An arginine stands beside a stretch of hydrophobic side chains on the target, a phage tail assembly protein from Rhodocyclales, offering both a charge to pair with and a long aliphatic stem to lean on. The structures and binding effects described here were all computed, not observed.

Target sequence: MDTKTITLETPLPRGETKIDSLTLRKPNVGALRGVSLRALLDMEANAIATVLPRISEPCLVAAEINTMAAPDLLQTGMVIAGFFLPREALAEANASVGSLT

Starting minibinder, 73 residues: MTKRQRIEALLEENRRNVEAVHKAEGVDDVDLGGGPRDQRAQRRVATSLAPALVRFLQELGAALASPPDDANN

This is the structural model for those sequences.
């Protein structure tokens, strides 16, 4: 299963505890229903907020996402967008970064 | 350029690239959870955008990880 764990710079309160990390799974078609590709690639907050509760562990609710700090929201959007890259493009990008050193 | 300015510039450049690829592929809008036609369109856009998208994600990730400019006052 493809997953990516993110540490939040601004933990989200949940009752008397905090959510300080999220694990995002690769979404299936059902998790993406109704989400515009263009909006998601543009890092639009509404598109990210629509997908995020469908794929996050712990599962976030809209109120929590609406209070998320902008850098954390962008980081989730980056992870989600990365799931749509062809595997060969990701492997090529990782190889290019390594050979630049 | 400040960290915030760099992030905003990357987002703006990405929006232009995404727009250009959609126009070049003749794709108006794709529902990511749509049927086979939408899935084929998504693959066309993602493949055409892939080099620019990889660069964007790498640069945005580096910008988000960089120290705030006020750390160098």
């Amino acid at each position: 299963m493809d997953t990516k764990t993110i540490t939040l710079e601004t933990p989200l309160p949940r009752g008397e505890t905090k959510i300080d990390s999220l694990t995002l799974r690769k979404p299936n078609v059902g998790a993406l229903r109704g989400v515009s590709l263009r909006a998601l690639l543009d890092m639009e907050a509404n598109a990210i907020a629509t997908v995020l509760p469908r794929i996050s562990e712990p599962c976030l609710v809209a109120a929590e996402i609406n209070t998320m700090a902008a850098p954390d929201l962008l980081q989730t959007g980056m992870v989600i967008a990365g799931f749509f890259l062809p595997r060969e493009a990701l492997a090529e990008a990782n190889a290019s970064v390594g050979s630049l050193t | 350029m400040t960290k915030r300015q760099r992030i905003e510039a990357l987002l703006e450049e990405n929006r232009r690239n995404v727009e250009a690829v959609h126009k070049a592929e003749g794709v108006d809008d794709v529902d990511l959870g749509g049927g086979p036609r939408d899935q084929r369109a998504q693959r066309r856009v993602a493949t055409s955008l892939a080099p620019a998208l990889v660069r964007f994600l790498q640069e945005l990730g580096a910008a988000l990880a960089s120290p705030p400019d006020d750390a160098n006052n």

That arginine, Arg38, faced the binder's first helix. The binder's loop ran along target residues 32 to 37, and its second helix reached across target Leu85, Met78 and Leu74. Each candidate was built on the best design so far and compared with it.

The first candidate carried E19S and was predicted to bind about as before. Binder Glu19, in the first helix, had formed a salt bridge with target Arg38, which serine hardly reached. The backbone of binder Asp28 picked up a hydrogen bond to that arginine, perhaps compensating. The starting design stayed in place.

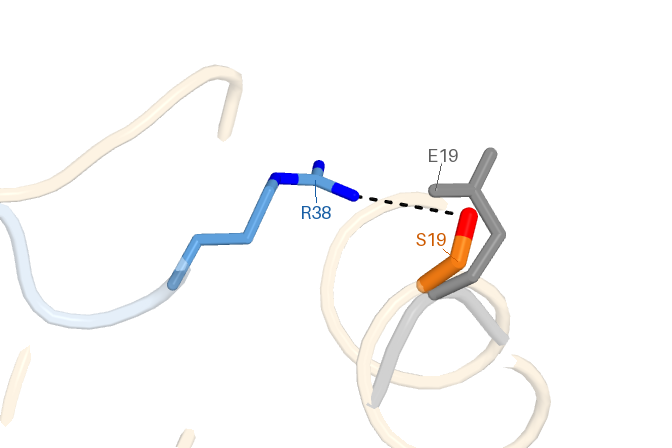
E19S beside target Arg38, with the old side chain gray, the new one orange and the target blue. In every panel, a dashed line is a polar contact in that particular model; the description keeps to bonds found in a majority of the models.

For E19S+A52D, the predicted direction was flat. The salt bridge went again, and binder position 52, in the second helix, made no lasting target contact as alanine or aspartate. Neither mutation was kept.

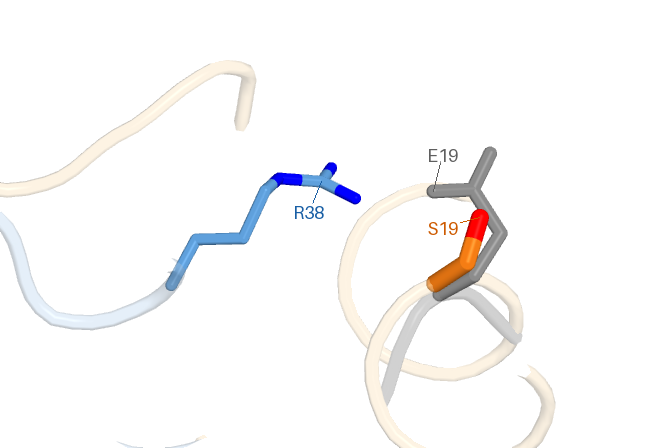
E19S, from E19S+A52D, beside target Arg38.

H22L+A46L strengthened the modelled interaction and became the best design so far. In the first helix, Leu22 rested on target Arg38 as histidine had. In the second, Leu46 reached target Phe84, which alanine had only grazed. Leucine plausibly suited both an arginine stem and an aromatic ring, but the two effects were not separated.

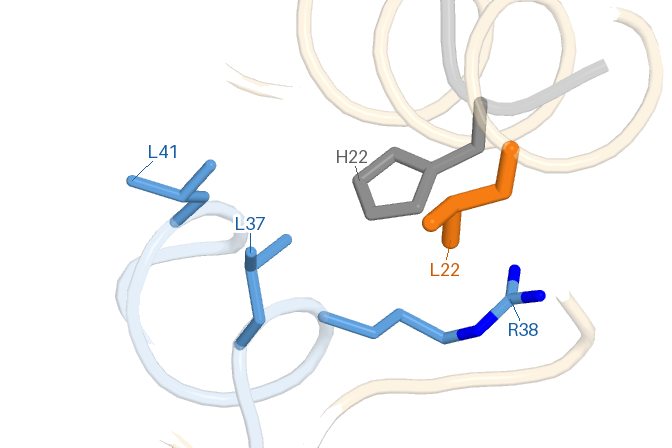
H22L among target Leu37, Arg38 and Leu41.

With G33A, binding probably improved, and the mutation was carried forward. This binder loop position traded a backbone hydrogen bond to target Leu32 for packing against target Arg33, while binder Asp31 lost its bond to target Gly34. The added methyl group may have helped by covering a little surface and restricting a flexible loop.

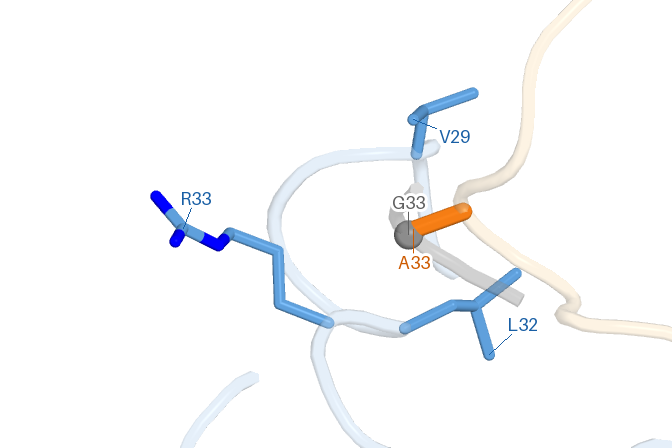
G33A near target Val29, Leu32 and Arg33.

A33V+A50I+L53W made the binder far less sticky in the prediction. Binder Val33 extended to target Val29 and Leu32. In the second helix, Ile50 met target Ala89, and Trp53 added target Ala81 and a hydrogen bond to the Leu41 backbone. However, binder Asp28 and Asp29 lost their hydrogen bonds to target Arg38, so the extra bulk may have displaced the loop.

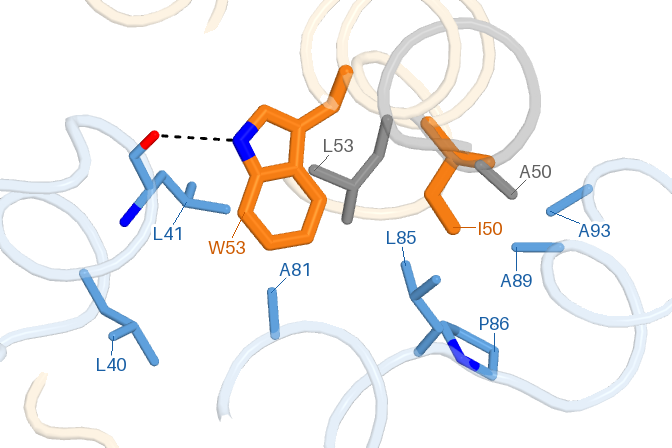
L53W and A50I near target Leu41, Ala81, Leu85 and Ala89.

E19S+G61S+L64M was expected to raise affinity and became the best design so far. Late in the second helix, Met64 kept the leucine's contacts with target Pro71, Leu74 and Gln75 and added Met78, as a longer, flexible side chain might. Binder Leu60 also reached target Leu74. Ser19 and Ser61 only brushed the target, although the gain could not be assigned to any one mutation.

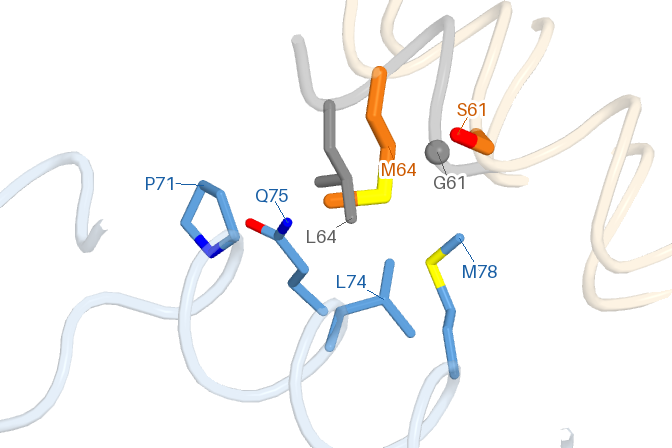
L64M and G61S near target Pro71, Leu74, Gln75 and Met78.

With L32Q+L57F, the modelled binder held the target much less readily. Binder Leu32 had nestled among target Leu32, Val35, Ser36, Leu37, Leu40 and Phe84, with a backbone hydrogen bond to Val35. Glutamine gave up nearly all of this, as might be expected of a polar amide in a greasy pocket. In the second helix, Phe57 spread from target Met78 and Ala81 to neighbors including Met43 and Leu85, without rescuing the candidate.

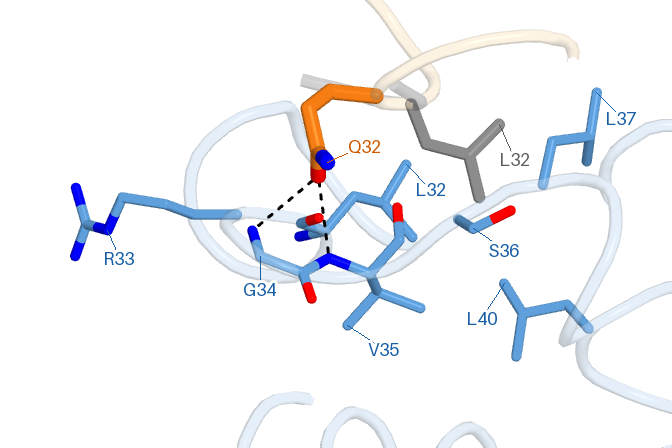
L32Q near target Leu32, Val35, Ser36, Leu37 and Leu40.

Predicted binding under L32F+L60G went sharply downward. Binder Phe32 touched the same pocket residues as leucine but lost the backbone bond to target Val35. Gly60 removed the second helix's leucine from target Leu74 and Met78, and binder Met64 lost both of those too. Glycine also tends to destabilize helices, so either mutation could have been costly.

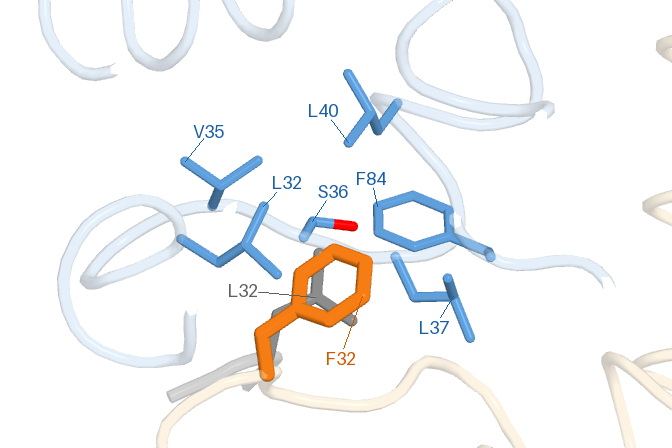
L32F among target Leu32, Val35, Leu37, Leu40 and Phe84.

L22F+V30I+D31E greatly weakened the computed interaction. Binder Phe22 added target Leu37, Ile30 kept the valine's packing and backbone bond to that residue, and Glu31 reached target Gly34. Meanwhile, binder Leu32 slipped off target Ser36 and Leu40, and binder Val18 off Arg38. Larger neighbors may have levered the loop partly out of its pocket.

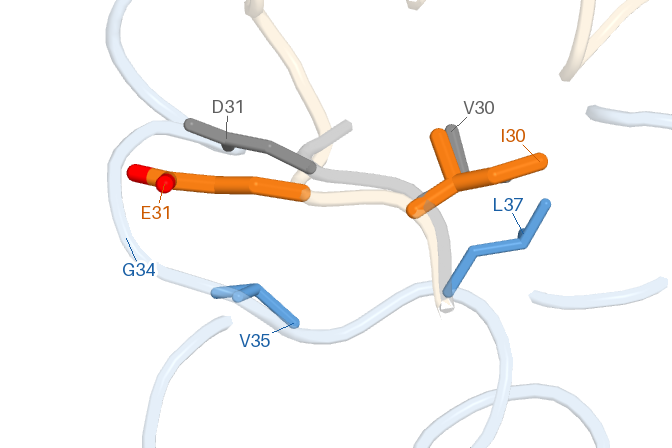
V30I and D31E beside target Gly34, Val35 and Leu37.

For the L22F+L46F+L57M variant, binding probably deteriorated a great deal. Binder Phe22 and Phe46 both reached target Leu37, with Phe46 also meeting Leu41, while Met57 exchanged target Ala81 for Leu85. Binder Val18, Val54 and Leu60 lost contacts, suggesting that crowding around target Leu37 shifted both helices.

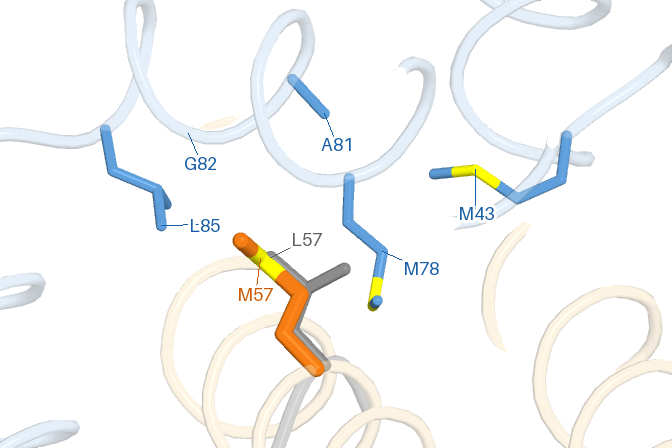
L57M near target Met43, Met78, Ala81, Gly82 and Leu85.

L32W+L53I left the modelled binder far less attracted to the target. Binder Ile53 stayed on target Leu85, but Trp32 packed against only part of the pocket, and binder Val30 lost its backbone bond to target Leu37. The indole was probably too large to sit where leucine had.

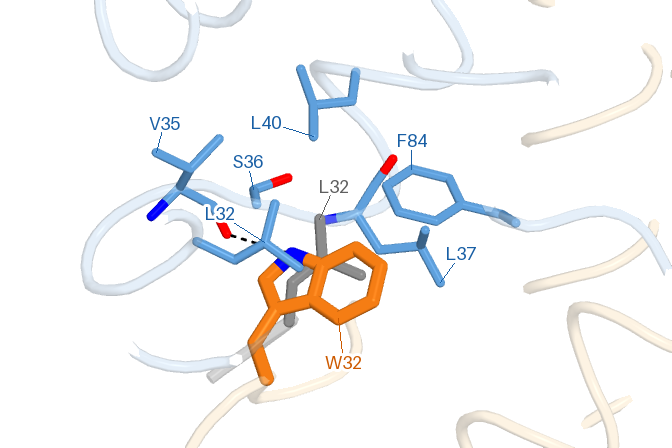
L32W among target Leu32, Val35, Leu37, Leu40 and Phe84.

S19I+L32F+L46F was expected to lower affinity steeply. Binder Ile19 found no stable partner, and Phe46 again spread onto target Leu37 and Leu41. Phe32 occupied the pocket without the backbone bond to target Val35, and binder Asp28 lost its bond to target Arg38. Rigid rings may have added bulk at the expense of loop alignment.

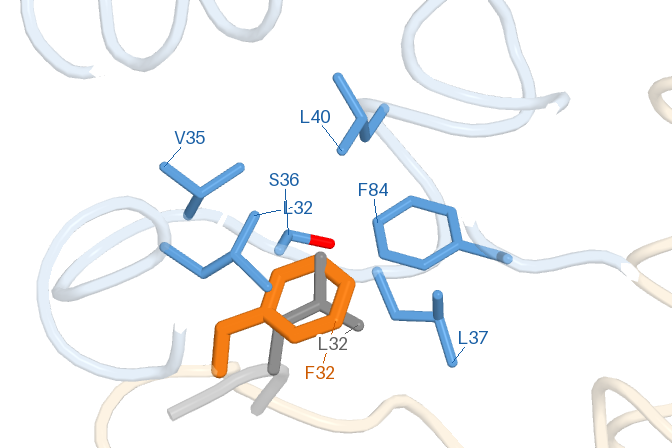
L32F, from S19I+L32F+L46F, with target Val35, Leu37, Leu40 and Phe84.

With S19E+L49F+S61G, the binder was predicted to bind much as before, and the mutations were not kept. The restored Glu19 and Gly61 scarcely met the target, while Phe49, in the second helix, settled against target Leu41. Undoing both serines at no evident cost hinted that Met64 mattered more in the earlier gain, unless Phe49 masked a loss.

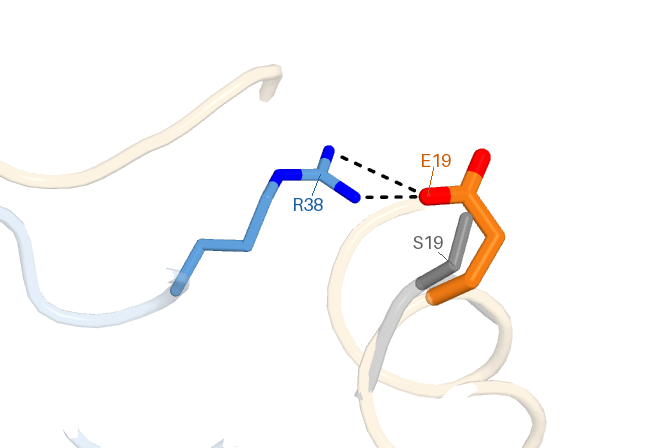
S19E beside target Arg38.

For A33P+L49Y+A50G, the computed trend was steeply downward. Binder Pro33 touched target Val29 instead of Arg33, Tyr49 had no lasting contact, and Gly50 stayed peripheral. The loop lost its hydrogen bonds to target Arg38 and Leu37 despite a new salt bridge from binder Asp29 to Arg38. Proline may have bent the loop unfavorably, though glycine could also have loosened the helix.

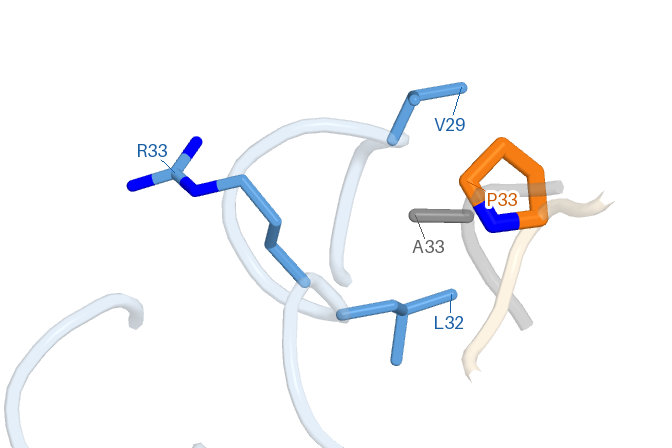
A33P near target Val29, Leu32 and Arg33.

L22M+L32F severely weakened the predicted interaction. Binder Met22 still lay on target Arg38, and this time Phe32 kept both the pocket contacts and the backbone bond. Binder Val18 and Asp28 lost their hold on target Arg38, but the contacts did not fully explain so large a fall.

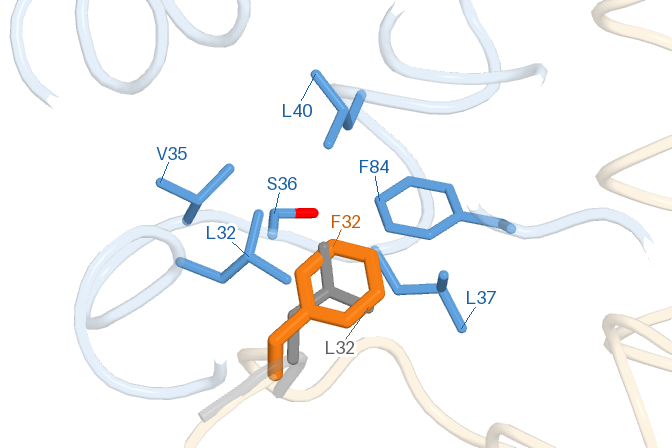
L32F, from L22M+L32F, with target Val35, Ser36, Leu37 and Phe84.

With R15K, binding probably persisted unchanged, and arginine was retained. Lysine in the first helix lay against target Asp42 just as arginine had, presumably because both offer a long, positively charged side chain.

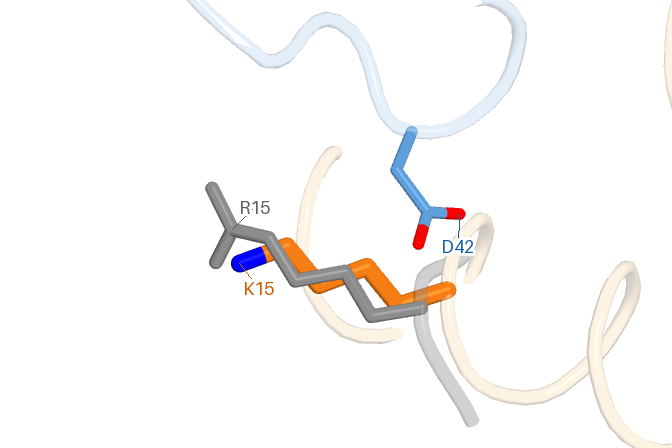
R15K beside target Asp42.

D29H made the binder plainly less sticky in the model. Asp29, in the binder loop, had hydrogen bonded to target Ser36 and the backbone of Arg38. Histidine merely leaned on Ser36, and binder Asp28 lost its bond to Arg38 as well. A compact carboxylate seemed better suited to accepting these bonds than an imidazole ring.

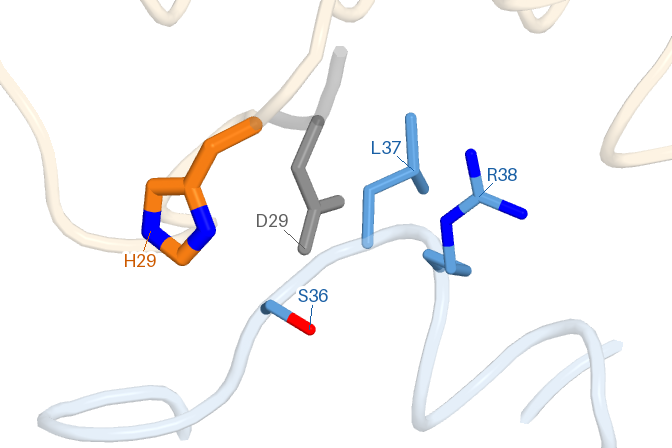
D29H near target Ser36, Leu37 and Arg38.

R15Q+A50F+S61M was expected to lower affinity, although each new residue gained contact. Binder Gln15 hydrogen bonded to the backbone of target Asp42, Phe50 lay on target Leu85 and Pro86, and Met61 met target Met78. These contacts did not account for the decline, though losing a positive charge beside Asp42 may have contributed.

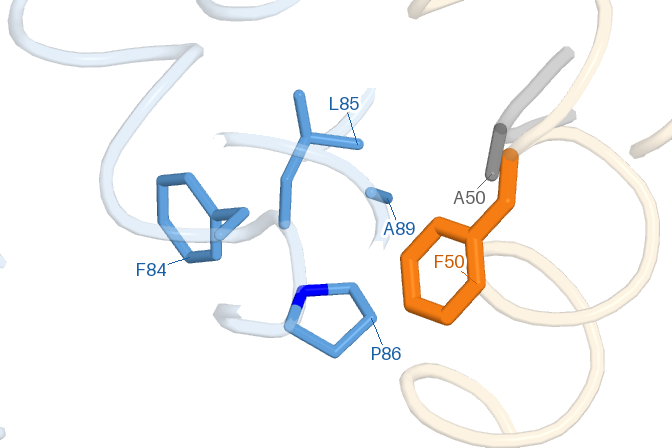
A50F near target Phe84, Leu85, Pro86 and Ala89.

The best design overall therefore carried E19S+H22L+G33A+A46L+G61S+L64M. It was predicted to bind far better than the start, with a confidently modelled interface.

Final sequence: MTKRQRIEALLEENRRNVSAVLKAEGVDDVDLAGGPRDQRAQRRVLTSLAPALVRFLQELSAAMASPPDDANN

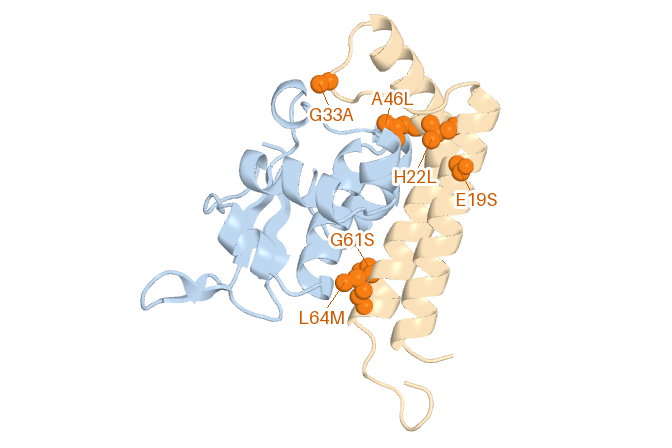
The final complex, with the target pale blue, the binder pale orange and side chains that differ from the start as orange spheres.

Taken together, the predictions favored a closely fitted binder loop. They favored leucine at binder position 32, in the pocket lined by target Leu32, Val35, Leu37, Leu40 and Phe84. Every candidate with glutamine, phenylalanine or tryptophan there fared far worse, though each carried other mutations too. Around it, they favored Asp29 for hydrogen bonds to target Ser36 and Arg38, Val30 for backbone pairing with target Leu37, and a small alanine at 33.

On the helices, the predictions favored moderately sized hydrophobic side chains: binder Val18 and Leu22 on target Arg38, Leu46 on target Phe84, Leu53 and Val54 on target Leu85, and Leu57, Leu60 and Met64 around target Met78. Arginine and lysine served alike at binder position 15, and the salt bridge from position 19 appeared dispensable. What they disfavored, mostly on evidence from combined mutations, was extra bulk in or around the loop, proline at 33 and stripping the side chain from 60. Added contacts generally failed to pay when the loop lost its seating or its hydrogen bonds.